Student: The target is a response regulatory domain-containing protein from an Acidobacteriota bacterium: MPRVLIVDDQKFVRDALRDLLAAKEPYWELSEAANGHEAVDLVRRTTPEVVVLDIVMDGMGGVAAAYEIQAIAPETKIVFISTHYTVGEASIITHLVGTGAFVQKADTARLLIPTIKRLLEEAGQPA

The starting binder is a nanobody, numbered sequentially along its chain: EVQLVESGGGVVQPGGSLRLSCVASRIDFRYSEMAWYRQTPGNQRDWLATINLNGKTLYADSVKGRFTVSRDNAKNTVYLQMNSLRPEDTALYYCRDFSTGYWGQGTLVTVSS

This is the structural model for those sequences.
């Protein structure tokens, strides 16, 4: 049973993503964080298989959170989401972090679940 | 308000060097991944270099070997050392914080004989 952590500072985004994932994957265990610090704390306690991670957030943003997550839970997969960056810019971020997939927020309804499933399959987890 | 302020631009001859600075305020620089871009009139901003919060760097092919990005966290500053400058390096240079998405105002570099 995959555990997926949704991280975004905007409640309506978290609600929309939770509803999307719960409707299509009712056996996935979903949790939420509103900022990078909260996300890192949850990863430390629960070691989710996947984190869906907004890049732009105040304080500890998604980039800094990704570095912390990789340090404490290197098997956790990251899907970055954003409205602010091109695919090319996202590849810079994922290259420097050393891991991660990217989905534009506008494409999450179409691409988020397939992306998560691909990452779970690469890790040998049932989707 | 988040502010990124670039400085160090100016006029230099081909083959010369300049060091640009970008001072950040009202952000937590410890969490910042900082990038340099440049823009010529009528074009989109081109990415040049990035330095992450741990000092790891990545460069565009067009500047690799000539430009060096570095950071001084005590001063909330990121630098771009530009060597072996060419006329095609003439542009408005911007810093950007990838953690917040904010841009600086830009500093002009002119490379001319």

Tutor: All structures and mutation effects here are computed, inferred from how a prediction model rates the interface, rather than measured.

Student: What happens with T57A, F98L and G101N together in the binder?

Tutor: This mutant is predicted to be severely damaging. Originally, F98 in CDR3 lies against the target's Y85 and I93, and its backbone hydrogen-bonds to Y85. T57 in CDR2 only grazes the target's L96, as CDR3's G101 does V56 and Y85. The mutant cannot be placed reliably on the target, and no single mutation can take the blame yet.

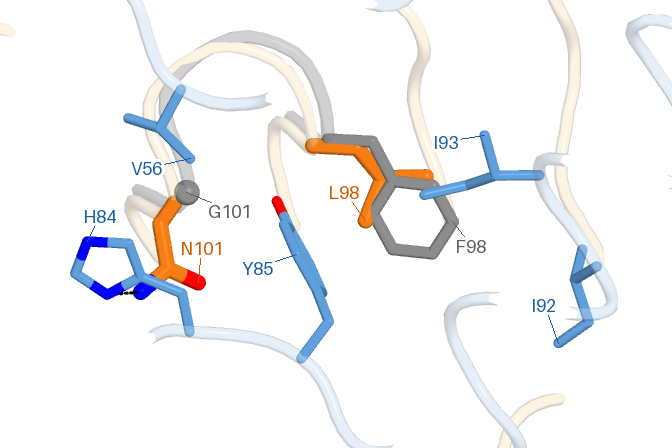
F98L and G101N near the target's V56, H84, Y85, I92 and I93, with old side chains gray, new ones orange and target residues blue. These views use one predicted model apiece and draw its polar contacts as dashes; the text follows the consensus of the predictions, so the two can differ.

Student: What about N52V?

Tutor: The modelled interaction gets far weaker. N52, in CDR2, touches and hydrogen-bonds to the target's Y67; with valine, no convincing complex emerges. Its branched, nonpolar side chain cannot hydrogen-bond, so the site may need asparagine's polarity or shape.

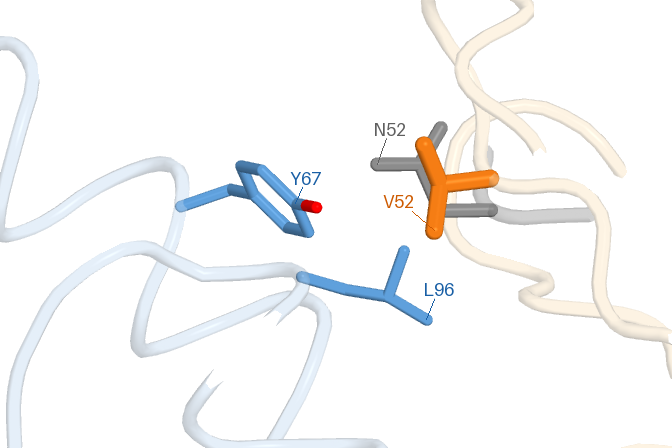
N52V beside the target's Y67 and L96.

Student: And L53F with F98L and G101N?

Tutor: They underperform badly in silico. L53, in CDR2, originally rests on the target's helical A64 and Y67, but the mutant's placement is too uncertain to read new contacts. It shares F98L and G101N with the first mutant, so it says little about L53F.

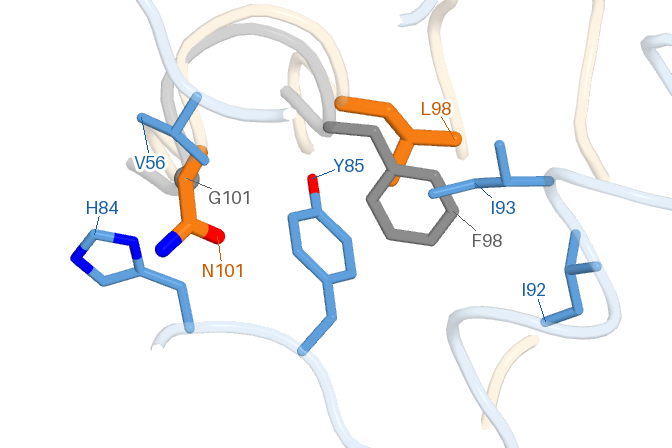
F98L and G101N with the target's V56, H84, Y85, I92 and I93.

Student: How do N52D and R96S fare?

Tutor: The pair is predicted to be very damaging. The binder's R96, in CDR3, leans on the target's Y85 and forms a salt bridge with E89. Serine cannot form that bridge, and aspartate puts a charge near the target's Y67. Either might explain why no dependable arrangement appears.

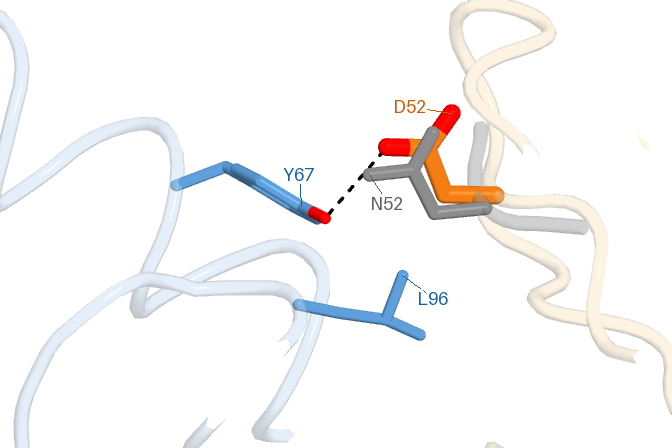
N52D near the target's Y67 and L96.

Student: Suppose both become valine, N52V and R96V?

Tutor: Again the modelled interaction is much weaker, with no trustworthy complex. Valines can supply neither the hydrogen bond to the target's Y67 nor the bridge to E89. Since N52V alone already has this effect, we cannot isolate the cost of R96V.

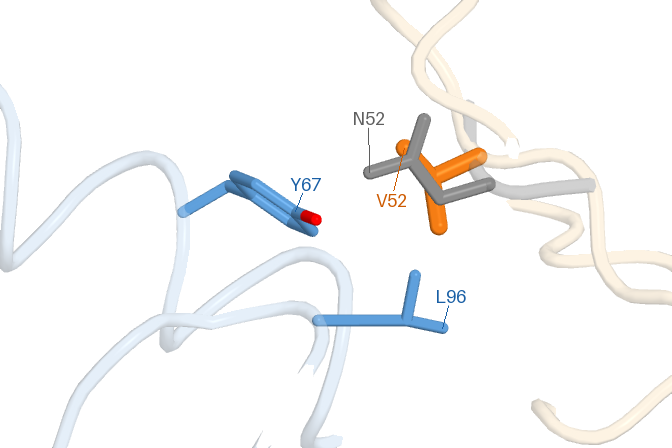
N52V alongside the target's Y67 and L96.

Student: What do T50L and K56Q do?

Tutor: They underperform heavily in silico. Both are in CDR2, where T50 sits against the target's I92 and L96, and K56 against L96. Leucine might crowd that patch, and glutamine is shorter than lysine and uncharged, but without a reliable structure these remain guesses.

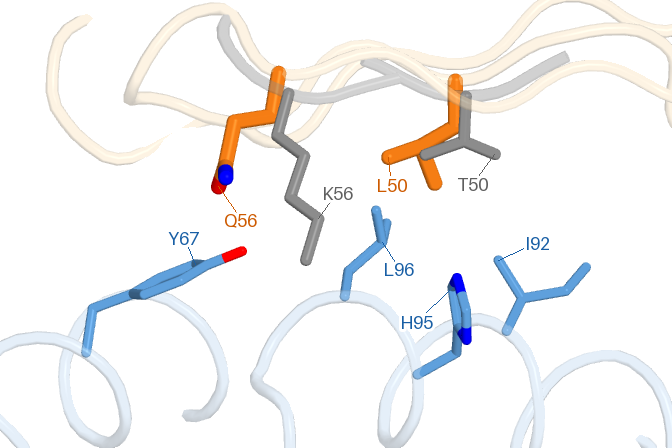
T50L and K56Q with the target's Y67, I92, H95 and L96.

Student: How about E33W and N52W?

Tutor: That combination is predicted to be highly damaging. E33, in CDR1, touches the target's V63 and, like N52, hydrogen-bonds to Y67. The mutant finds no credible fit, perhaps because two bulky rings are too much for this stretch of helix.

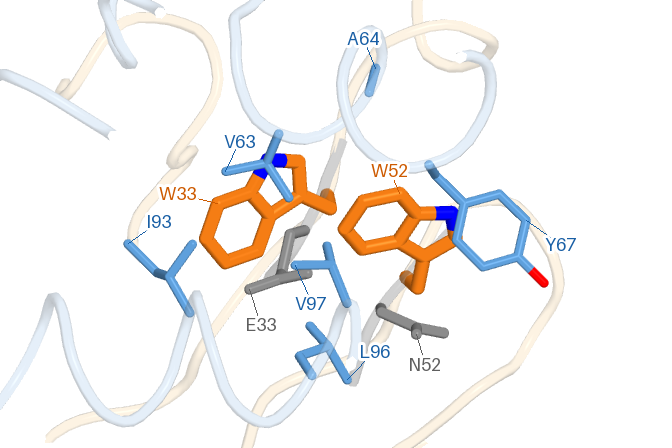
N52W and E33W among the target's V63, A64, Y67, I93, L96 and V97.

Student: What does F98L do by itself?

Tutor: The modelled interaction weakens sharply, and the binder's position becomes uncertain. Leucine is still hydrophobic and retains the backbone that bonded to the target's Y85, so I infer that the broad, flat ring matters against Y85 and I93. This mutation could account for both earlier mutants containing it.

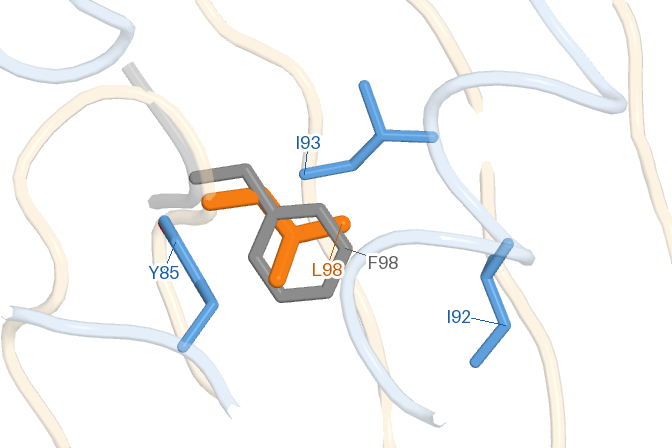
F98L next to the target's Y85, I92 and I93.

Student: And K56R?

Tutor: It is predicted to be tolerated, with little change. Arginine lies against the target's L96 just as lysine does, and both offer a long, positively charged side chain. The starting design remains the running best.

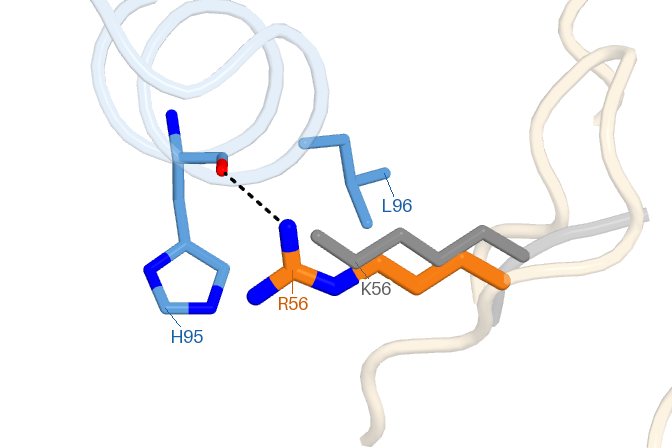
K56R near the target's H95 and L96.

Student: What comes of Y31I?

Tutor: It performs about equally in silico and is not kept. Y31, in CDR1, hydrogen-bonds to the target's H37 and touches G59, M60 and A64. Isoleucine retains only A64, suggesting that the other contacts contribute little in this design.

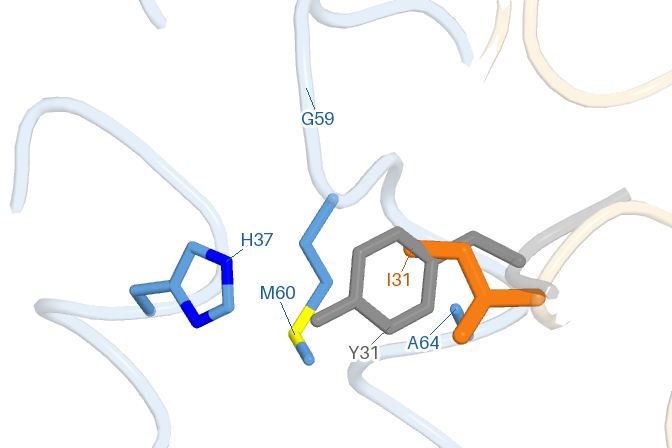
Y31I with the target's H37, G59, M60 and A64.

Student: What about T57A and G101N as a pair?

Tutor: The modelled interaction gets stronger, making this the running best. A57 only brushes the target's L96, as threonine did. Where glycine had no side chain to offer, N101 hydrogen-bonds to the target's H84 and rests against H84 and Y85. That loop contact is a plausible cause, although neither mutation is tested alone.

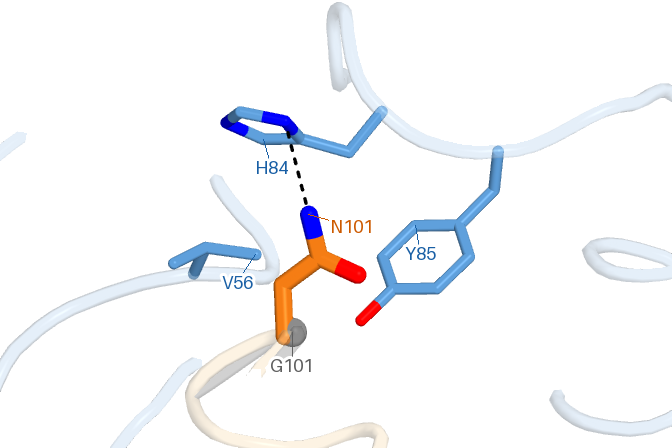
G101N beside the target's V56, H84 and Y85.

Student: On that background, what does E33L do?

Tutor: It is predicted to be advantageous and is carried forward. Glutamate touches the target's V63; leucine reaches I93 too, and probably suits these nonpolar neighbours better than a charge does. The binder's Y31 also shifts from the target's G59 and M60 to a hydrogen bond with E68. Meanwhile, the binder's N52 trades its bond to the target's Y67 for one to the L96 backbone.

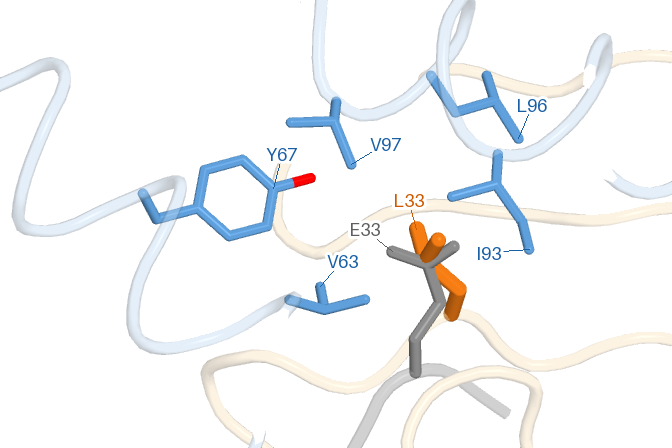
E33L among the target's V63, Y67, I93, L96 and V97.

Student: How do Y31T and N101L compare?

Tutor: They greatly underperform the running best in silico. T31 keeps the target's A64 but loses Y67 and E68. L101 touches the target's V56 and H84 but cannot hydrogen-bond to H84. The binder's R96 and F98 also stop resting on the target's Y85, and its S99 leaves V63. The loss may be shared between both mutations.

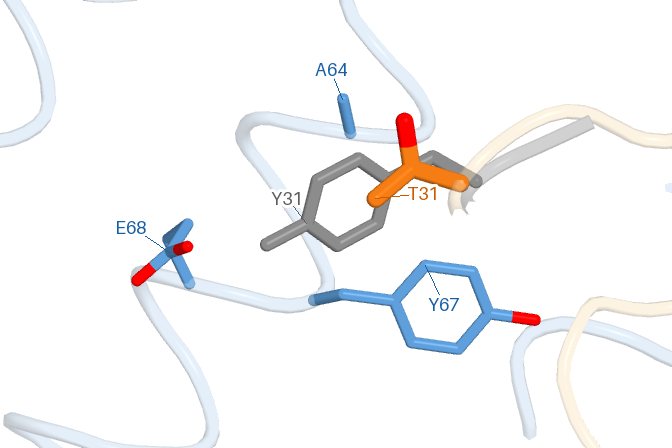
Y31T near the target's A64, Y67 and E68.

Student: And A57F?

Tutor: The modelled interaction is essentially unchanged, so alanine stays. Even a large ring only skims the target's L96, which suggests this side chain has little part in the interface.

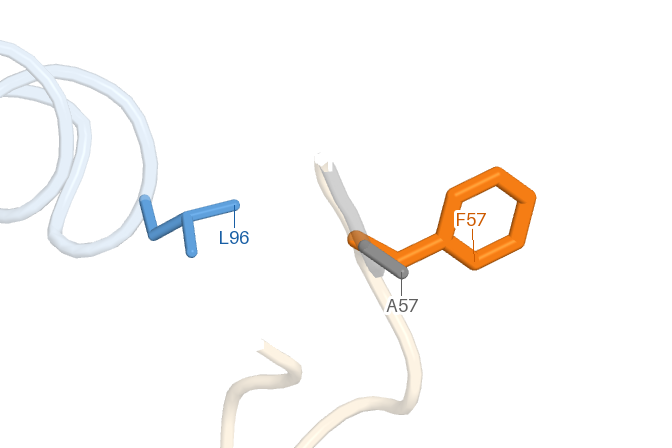
A57F and the target's L96.

Student: What happens with Y31S, L53T and F98E?

Tutor: Together they are predicted to be extremely damaging, leaving no reliable complex. In the running best, Y31 meets the target's A64, Y67 and E68, L53 meets Y67, and F98 meets Y85, I92 and I93. All three shrink, and F98E brings a negative charge to a mostly nonpolar patch near the target's E89. Given F98L, it is a reasonable suspect, though not isolated.

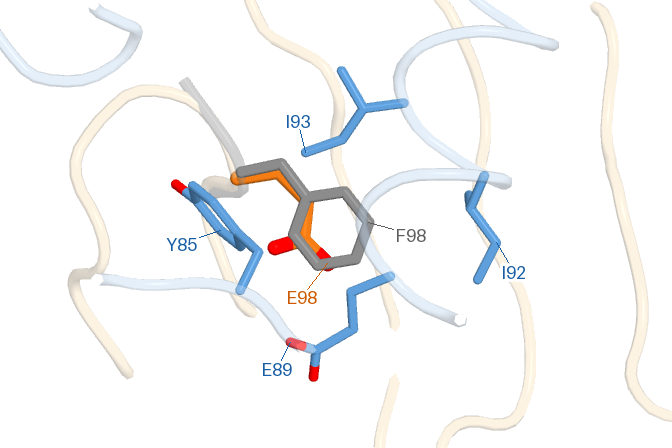
F98E, laid onto the earlier design's pose, with the target's Y85, E89, I92 and I93.

Student: What about I51T, L53F and N54P, all in CDR2?

Tutor: This mutant outperforms in silico and becomes the running best. The binder's position 51 still only grazes the target's L96, position 53 loses Y67, and position 54 has no lasting contact before or after. The gains are nearby: the binder's N52 settles against the target's L96, and K56 touches and hydrogen-bonds to H95. Perhaps the loop is reshaped, since proline restricts the backbone, but the credit belongs to the set.

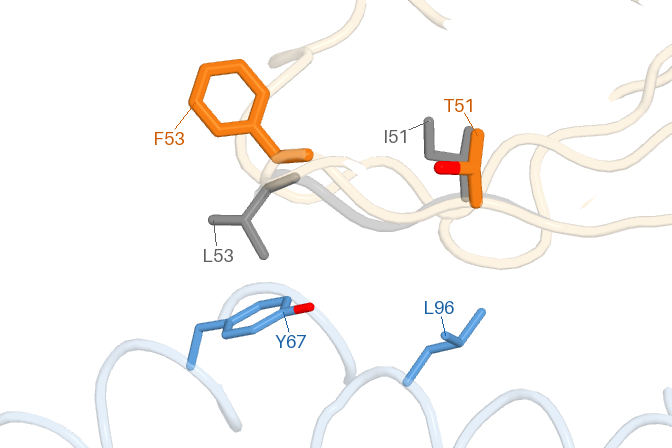
I51T and L53F with the target's Y67 and L96.

Student: How does R96Y fare?

Tutor: The modelled interaction gets weaker. Tyrosine hydrogen-bonds to the target's Y85 but gives up arginine's snug contact with that residue and the salt bridge to E89. The binder's N101 also moves from the target's Y85 to V56. A neutral hydrogen bond apparently does not replace the charge pairing.

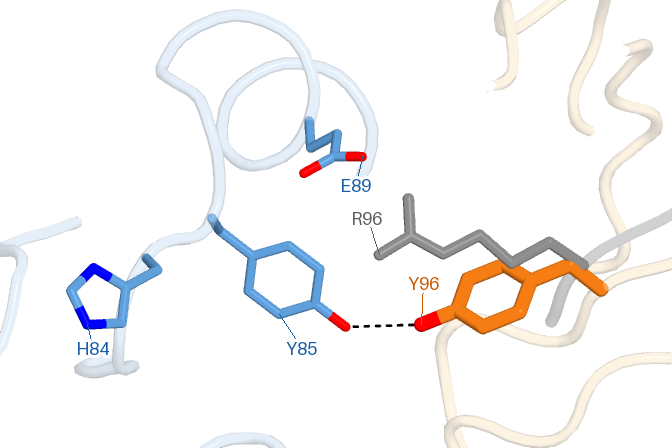
R96Y beside the target's H84, Y85 and E89.

Student: And T51N?

Tutor: It is predicted to be tolerated but brings no clear gain, so threonine stays. Both small polar residues make only glancing contact with the target's L96, consistent with the lack of change.

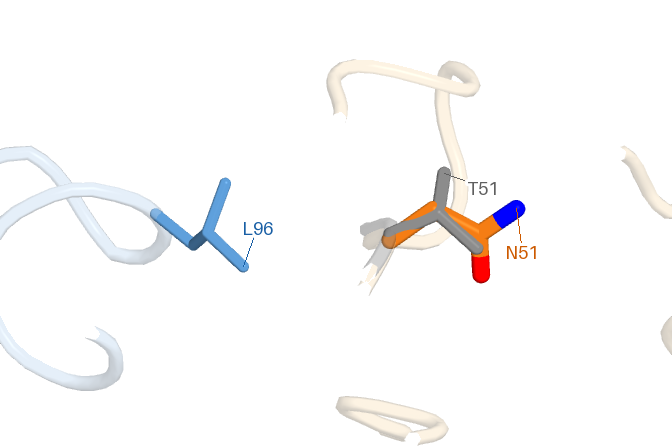
T51N near the target's L96.

Student: What do Y31L, F98M and N101I do?

Tutor: They underperform by a wide margin in silico. L31 keeps the target's A64 and Y67 but cannot hydrogen-bond to E68. M98 retains the backbone bond to the target's Y85 and contacts with E89, I92 and I93, yet no longer nestles against Y85. I101 leaves Y85 for V56 and H84. The binder's R96 loses its contact with the target's Y85 too, and its K56 no longer rests on H95. Loosening around Y85 may matter most, but the mutations are not separated.

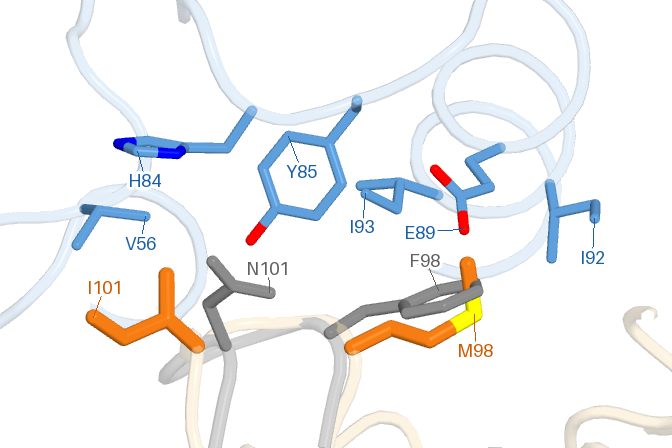
F98M and N101I with the target's V56, H84, Y85, E89, I92 and I93.

Student: Which design is best overall?

Tutor: The one carrying E33L, I51T, L53F, N54P, T57A and G101N. It far outperforms the start in silico, with a confidently predicted interface: EVQLVESGGGVVQPGGSLRLSCVASRIDFRYSLMAWYRQTPGNQRDWLATTNFPGKALYADSVKGRFTVSRDNAKNTVYLQMNSLRPEDTALYYCRDFSTNYWGQGTLVTVSS

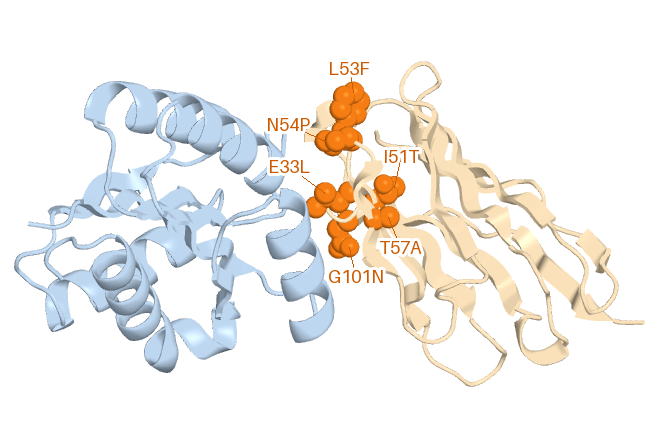
The final complex, with the target pale blue, the binder pale orange and side chains that differ from the start as orange spheres.

Student: So what does this target want from a binder?

Tutor: The predictions favor covering its nonpolar helical surface, with polar contacts around it. The binder's L33 meets the target's V63 and I93, while W47, T50 and L58 cover I92, with T50 and L58 also reaching L96. At the target's Y85 and E89, they favor an aromatic F98 and a positive R96, supported by the framework's Y37 bonding to E89.

Around that core, they favor asparagine at binder position 52, which bonds to the target's L96 backbone, and a long, positive residue at 56, near H95 and L96. The binder's N101 beside the target's H84–Y85 loop and its Y31 bonding to E68 are worth keeping, though that evidence comes from combined mutations. Binder positions 51 and 57 appear more forgiving.

The predictions argue against removing the ring at binder position 98, the charge at 96 or the amide at 52. With less certainty, they also disfavor paired tryptophans at 33 and 52, and branched nonpolar residues at 101.